User: The target is a eukaryotic BolA-like protein: MSTDASAPEEDTVMSTIEKKITSELKPVKLEVIPAYGDPNGSHVTINVVSQAFEGKRAVQRQQMVYKVIWEEMQGAIHAVDQMKCQTPAEAGM

The starting antibody Fv, numbered sequentially along its heavy (H:) and light (L:) chains, is: VH: EVQLVESGGGLVQPGGSLRLSCAASGYTFSFHVLHWVRQAPGKGLEWIGGIFPLIDKTIFSPKFKGRFTISADTSKNTAYLQMNSLRAEDTAVYYCARAEHYGALAYWGQGTLVTVSS VL: DIQMTQSPSSLSASVGDRVTITCRASSSVSSYAIHWYQQKPGKAPKLLIYSANTLYSGVPSRFSGSRSGTDFTLTISSLQPEDFATYYCQQTNLKSHLYTFGQGTKVEIK

Modelled complex:
Amino acid sequence: MSTDASAPEEDTVMSTIEKKITSELKPVKLEVIPAYGDPNGSHVTINVVSQAFEGKRAVQRQQMVYKVIWEEMQGAIHAVDQMKCQTPAEAGM
Amino acid sequence: EVQLVESGGGLVQPGGSLRLSCAASGYTFSFHVLHWVRQAPGKGLEWIGGIFPLIDKTIFSPKFKGRFTISADTSKNTAYLQMNSLRAEDTAVYYCARAEHYGALAYWGQGTLVTVSS
Amino acid sequence: DIQMTQSPSSLSASVGDRVTITCRASSSVSSYAIHWYQQKPGKAPKLLIYSANTLYSGVPSRFSGSRSGTDFTLTISSLQPEDFATYYCQQTNLKSHLYTFGQGTKVEIK
């Protein structure tokens, strides 16, 4: 899922990683929050609630998310400030 | 405090191989992309590639892909640069550096010198 | 690939002078992905400015960065004796994932 030829900080960076996480992890809740002063998402917080995390330890869950967005981590996203990965049960859902 | 220490440099003949190490401390090694950058004598900086140890994924400058490989051992907090088929133009100081915001290289090791000469 | 063409390749200036160094990107790049480094002989580079205009921790305020189109500029408002160094720009291309450095600008004091 590539963005257009304009600067990577375009609004499509955020929608691209949201679409990829949604397709691969089928979350019941997903938040991708750009850092203050970085609305294009090169520096983000990610909160994911997905049944796909069932039976996975915290590091494994993080690995699952990073593998989905690895392409963007090589360019458009260089830092994830915080990542919270929960099952629906853990999130009270 | 974050520290990066390169080692394994030295004199090697053309066509030879050498493995460099970057020992990291003072941070959680797996969660940060670590890069290799080199500098030939009297020349500028040249990016080689990087590794994200958490997921064992690498990126490479196309110039070095195939001859150089990057790996990491998370149990030792160490990244490696394997260099094969070395040439005279590979003579350089080799640095490892840790990426921060947007790929900015905030932490650097002291460098290790590789000399490729017969 | 995005190339960063840095100018001038060298300059001489006096203590107290305003110094301007420019990097031109060969195509459009994000300001977030443009970084500046200082390197003194025999030492590793040090990060000065990241994301075009953000000073890294501990960097004196006489250093600043700016952008106009595909031109990115490092400015030293009042050159000090410790500012003798070579300066590099870098882009961390958020699209192609190729990281490239400018060729460097050597700053010498008259």

Advisor: Every structure and outcome discussed here is computed rather than measured.

User: What does H:p.Gly103Lys do in CDR-H3?

Advisor: The mutant ranks higher than the start and becomes the working design. Glycine has no lasting contact with the target. In a shifted pose, lysine hydrogen-bonds to the backbone of target Gln74 and Gly75 and lies against Gln74 and His78, while the backbones of H:Lys103 and H:Tyr102 bond to target His78. A long side chain ending in an amine plausibly suits the exposed carbonyls where the target's helix ends.

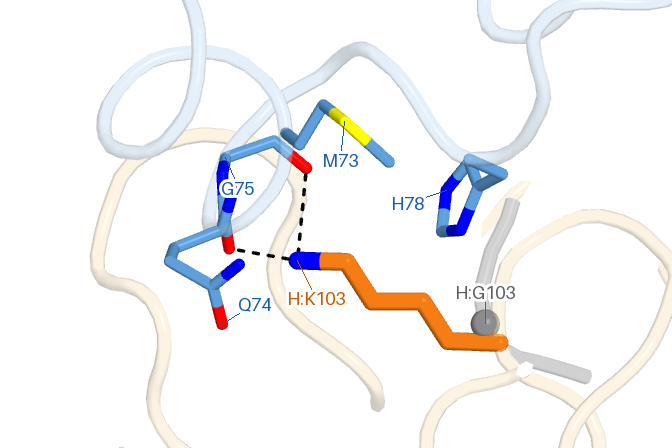
H:p.Gly103Lys, with the old residue in gray, the new in orange, and target Met73, Gln74, Gly75 and His78 in blue. Each close-up shows one of several predicted models, with close polar atoms joined by dashes; the discussion ignores those that don't recur across predictions.

User: And H:p.Ile55Asp in CDR-H2?

Advisor: By the model, it is far less likely to bind, so isoleucine stays. H:Ile55 nestles among target Gln63, Tyr66, Lys67 and Trp70, whereas the mutant cannot be placed reliably. Burying a carboxylate against this partly aromatic helix face probably costs too much.

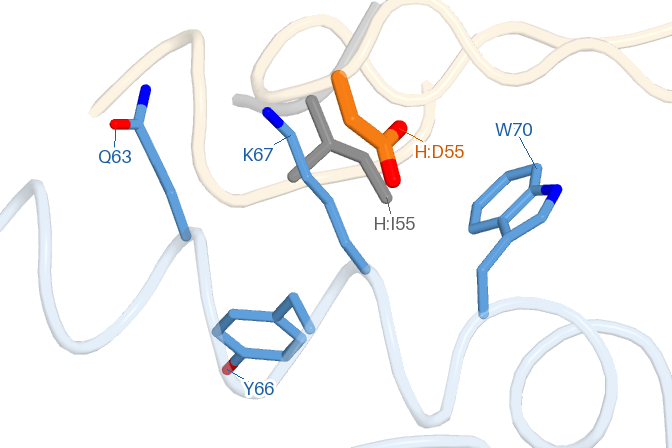
H:p.Ile55Asp laid onto the earlier pose, by target Gln63, Tyr66, Lys67 and Trp70.

User: What about its neighbor, with H:p.Leu54His?

Advisor: This ranks far lower and is dropped. Leucine rests on target Gln63 and Tyr66, with its backbone hydrogen-bonded to Gln63. Histidine yields no trustworthy pose to inspect, but its polar ring may be a poor substitute for a hydrophobic side chain here.

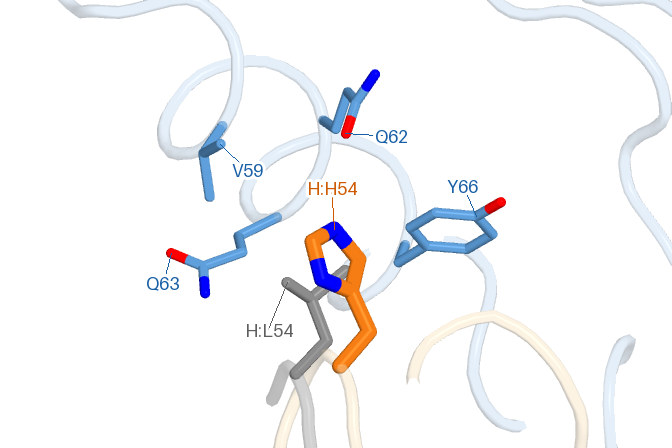
H:p.Leu54His beside target Val59, Gln62, Gln63 and Tyr66.

User: How do H:p.Phe31Ile, H:p.Tyr102Phe and H:p.Lys103Arg fare together?

Advisor: The mutant ranks lower, and the working design stands. In CDR-H1, H:Ile31 touches target Tyr66 where phenylalanine touches Gln62. H:Phe102 trades tyrosine's contacts with target Ser42, His43 and His78 for Ala76 and a backbone bond to Gly75. H:Arg103 holds target Gln74 but releases Gly75 and His78. The pose moves, bringing H:Glu100 and H:His101 onto target His78 while H:Ile59 loses target Gln74 and L:Leu94 loses target Ala76. No single edit can be blamed.

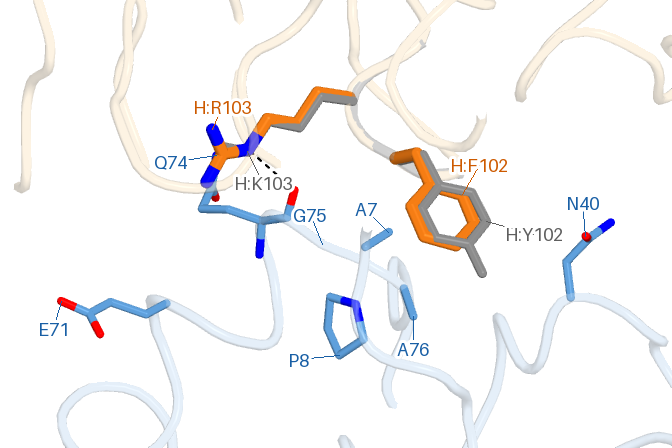
H:p.Tyr102Phe and H:p.Lys103Arg near target Gln74, Gly75 and Ala76, with the old binder laid onto the new pose.

User: What happens with H:p.Val33Phe in CDR-H1?

Advisor: Binding becomes more likely, by the model, and the edit joins the working design. Valine makes no consistent contact, but phenylalanine reaches target Trp70 and Met73. The larger nonpolar ring seems to fill space beside these hydrophobic side chains. H:Lys103 also gains a bond to the backbone of target Ile77 and stops leaning on Gln74.

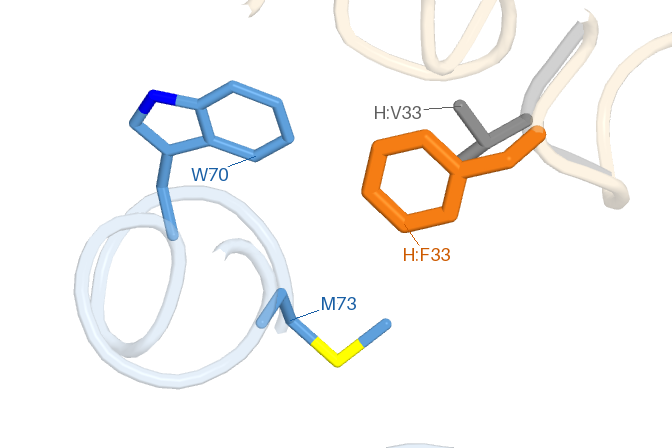
H:p.Val33Phe with target Trp70 and Met73.

User: Suppose H:p.Lys57Gln, H:p.Lys103Gly and L:p.Tyr32Asn are combined?

Advisor: The ranking is about level, and none is kept. H:Gln57 touches target Trp70 just as lysine does, while L:Asn32 loses tyrosine's contact with target Asp38. H:Gly103 replaces lysine's bonds to target Met73 and Ile77 with a backbone bond to Gln74. In the altered pose, H:His101 meets target His78 and H:Tyr102 bonds to target Gly75, though other contacts lapse. Such rearrangement may offset the missing H:Lys103.

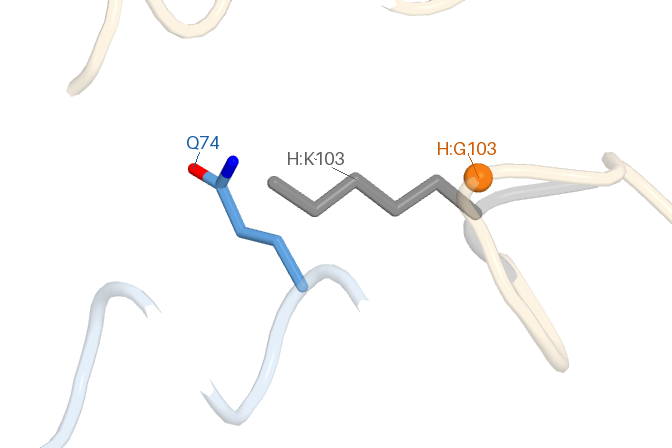
H:p.Lys103Gly by target Gln74, with the old binder laid onto the new pose.

User: What does L:p.Thr92Phe do in CDR-L3?

Advisor: It ranks higher and is carried forward. Threonine has no stable contact, whereas phenylalanine settles against target Gly75. Glycine leaves its backbone exposed, which likely gives a flat ring somewhere to rest.

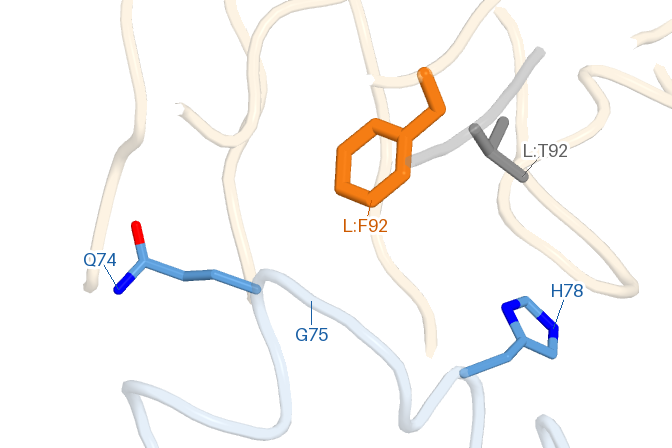
L:p.Thr92Phe near target Gln74, Gly75 and His78.

User: And L:p.Tyr32Asn alone, in CDR-L1?

Advisor: The mutant ranks about the same, so tyrosine remains. It only grazes target Asp38, and asparagine makes no persistent contact. H:Tyr102 also loses a hydrogen bond to target Asp38, suggesting that this part of the interface contributes little.

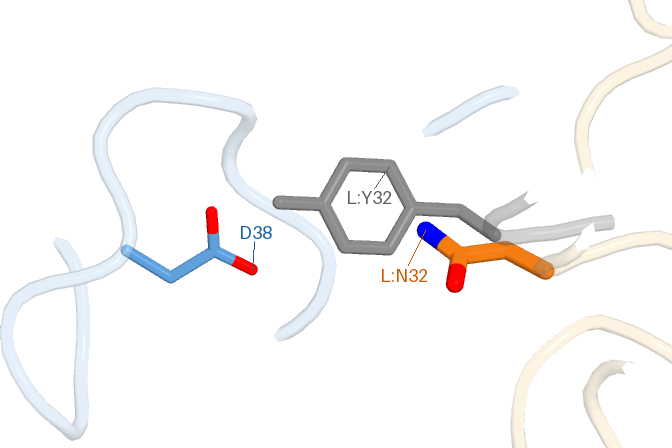
L:p.Tyr32Asn beside target Asp38.

User: How about H:p.Phe31Leu?

Advisor: By the model, it is about as likely to bind, and the working design is unchanged. Phenylalanine now touches target Gln62 and Tyr66. Leucine keeps only Tyr66, while L:Tyr32 gains a hydrogen bond to target Asn40. An aromatic ring appears optional here.

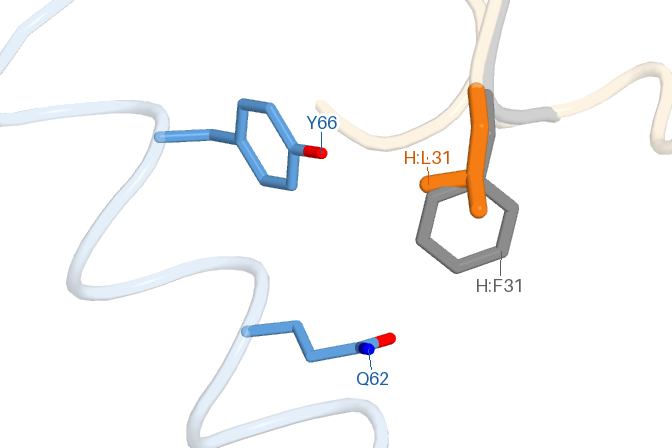
H:p.Phe31Leu with target Gln62 and Tyr66.

User: What comes of H:p.Leu54Phe, H:p.His101Pro and L:p.Ala33Tyr together?

Advisor: This mutant ranks higher, and all three edits enter the working design. H:Phe54 retains leucine's contacts and backbone bond, and extends along the helix to target Val59 and Gln62. H:Pro101 sits against target His78, which histidine only brushes, and may stiffen CDR-H3. L:Tyr33 just reaches target Ala76, where alanine has no regular contact.

Elsewhere, H:Phe33 adds target Gln74, H:Lys103 bonds to target Gly75, and H:Tyr102 switches its hydrogen bond from target Asp38 to Asn40. H:Phe31 loses target Gln62, and H:Glu100 loses a bond to target His78. The wider reach of H:Phe54 is a plausible contributor, but no edit is isolated.

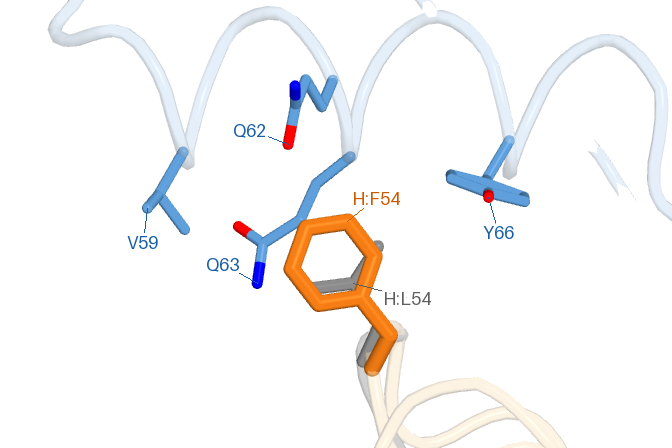
H:p.Leu54Phe beside target Val59, Gln62, Gln63 and Tyr66.

User: What if H:p.Phe33Val restores the original residue?

Advisor: It ranks far lower, so phenylalanine stays. The ring spans target Trp70, Met73 and Gln74, while valine reaches only Trp70. The pose also shifts, and H:Phe31 leaves target Tyr66. This supports the idea that the space needs filling.

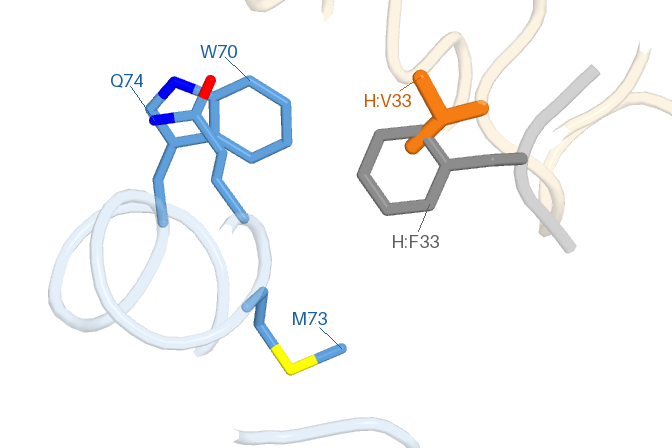
H:p.Phe33Val with target Trp70, Met73 and Gln74.

User: And H:p.Phe33Gln?

Advisor: The model makes this mutant far less likely to bind, and it is set aside. Glutamine likewise keeps only target Trp70, and the CDR-H3 hydrogen bonds to target Asn40 and Gly75 disappear, although one forms to Gln74. A flexible polar chain apparently cannot replace the ring's broad nonpolar surface.

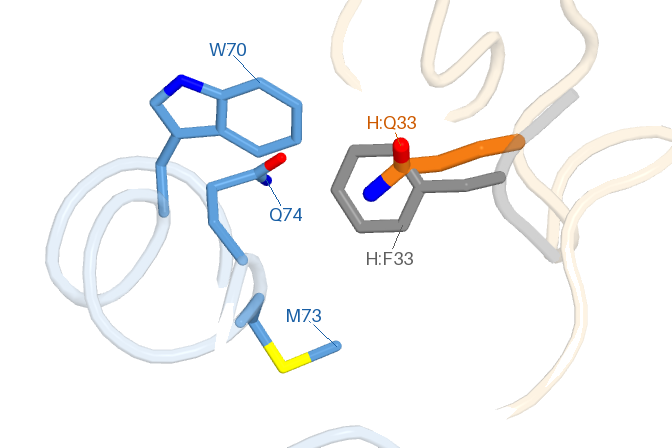
H:p.Phe33Gln near target Trp70, Met73 and Gln74.

User: What does the charge reversal H:p.Lys57Glu do?

Advisor: The ranking hardly moves, and lysine is retained. Either residue lies against target Trp70, as glutamine does in the earlier combination. The contact probably uses the carbon stem they share, regardless of charge.

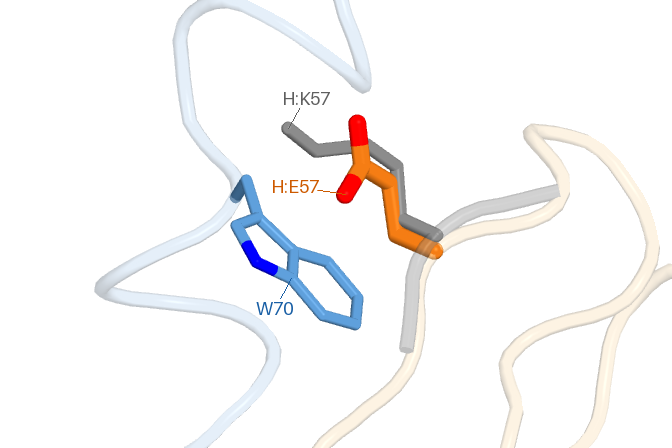
H:p.Lys57Glu beside target Trp70.

User: How does a mutant with H:p.Phe52Ser, H:p.Phe54Asn and L:p.Phe92His fare?

Advisor: It ranks far lower and is discarded. In the working design, H:Phe52 covers target Tyr66, Trp70 and Met73, H:Phe54 covers the adjoining helix surface, and L:Phe92 meets target Gly75. With polar replacements, no dependable pose emerges. Lost hydrophobic contact is the likely cause, though each edit's share is unknown.

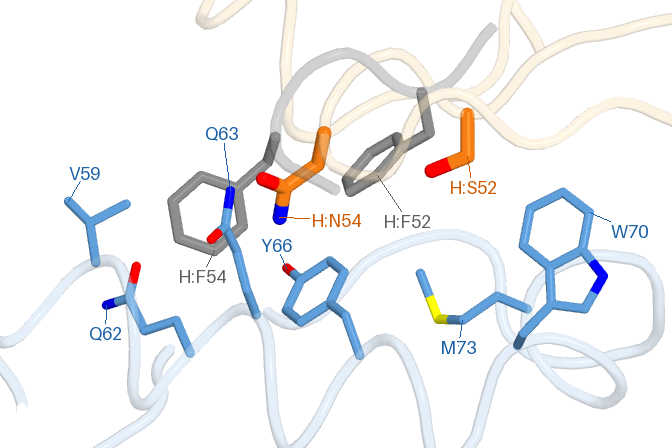
H:p.Phe54Asn and H:p.Phe52Ser with target Val59, Gln62, Gln63, Tyr66, Trp70 and Met73.

User: What about H:p.Ile55Lys, H:p.Tyr102Thr and H:p.Lys103His?

Advisor: Binding is far less likely, by the model, and none is adopted. The mutant has no reliable placement. It removes the isoleucine lying on the target helix, along with the side chains that bond to target Asn40 and the backbone of Met73 and Gly75. A charge replacing H:Ile55 may again be costly, but the CDR-H3 edits could matter too.

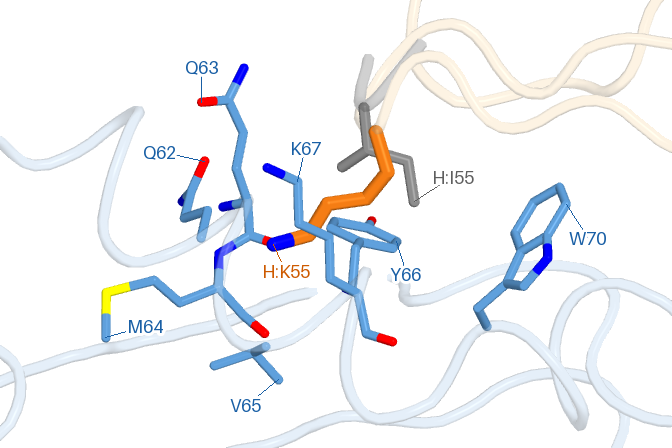
H:p.Ile55Lys laid onto the earlier pose, near target Gln63, Tyr66, Lys67 and Trp70.

User: What does L:p.Tyr32Asn do in the present working design?

Advisor: Again the rank is essentially unchanged, and tyrosine stays. Asparagine gives up tyrosine's contact with target Asn40, H:Tyr102 lets go of that residue too, and H:Lys103 loses its bond to target Gly75. These loop contacts seem dispensable.

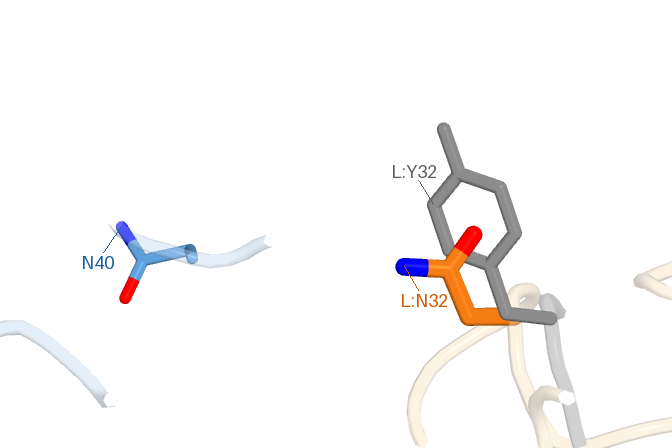
L:p.Tyr32Asn beside target Asn40.

User: And H:p.Phe33Tyr?

Advisor: This mutant ranks far lower, leaving phenylalanine in place. Tyrosine still touches target Met73 and Gln74, but hydrogen-bonds to the backbone of Trp70 instead of resting against that residue. H:Phe52 and H:Ile55 lose target Trp70 as well. The added hydroxyl seems to disrupt the hydrophobic cluster by more than its bond repays.

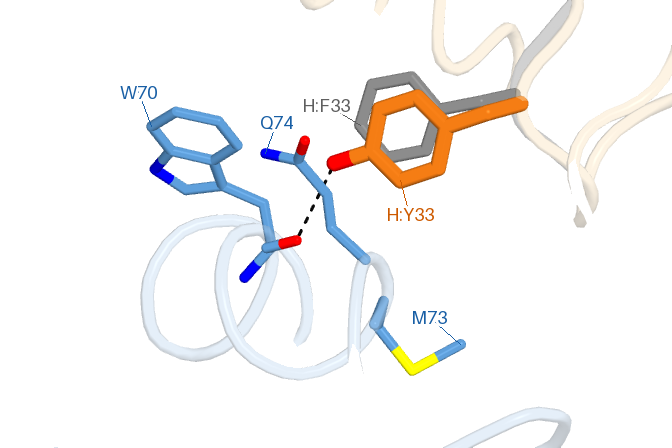
H:p.Phe33Tyr with target Trp70, Met73 and Gln74, the old binder laid onto the new pose.

User: Which design is best overall, and what does this target want?

Advisor: The best carries H:p.Val33Phe, H:p.Leu54Phe, H:p.His101Pro, H:p.Gly103Lys, L:p.Ala33Tyr and L:p.Thr92Phe. It ranks far higher than the start, with a confidently predicted interface: VH: EVQLVESGGGLVQPGGSLRLSCAASGYTFSFHFLHWVRQAPGKGLEWIGGIFPFIDKTIFSPKFKGRFTISADTSKNTAYLQMNSLRAEDTAVYYCARAEPYKALAYWGQGTLVTVSS VL: DIQMTQSPSSLSASVGDRVTITCRASSSVSSYYIHWYQQKPGKAPKLLIYSANTLYSGVPSRFSGSRSGTDFTLTISSLQPEDFATYYCQQFNLKSHLYTFGQGTKVEIK

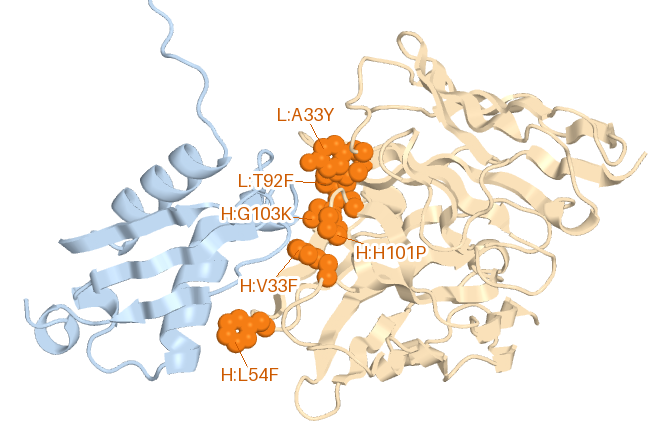
The final complex, with the target pale blue, the binder pale orange and side chains that differ from the start as orange spheres.

The predictions favor a hydrophobic surface over target Tyr66, Trp70 and Met73, built from H:Phe33, H:Phe52, H:Phe54 and H:Ile55. Where the helix gives way to a loop, they favor a ring against target Gly75, supplied by L:Phe92, and a long hydrogen-bond donor reaching the backbone, supplied by H:Lys103, although one combined mutant holds level without it. H:Phe31 tolerates leucine, H:Lys57 a reversed charge, and L:Tyr32 asparagine. The predictions argue against charge in place of H:Ile55, polar replacements for H:Phe54, and smaller or more polar substitutes for H:Phe33, even tyrosine.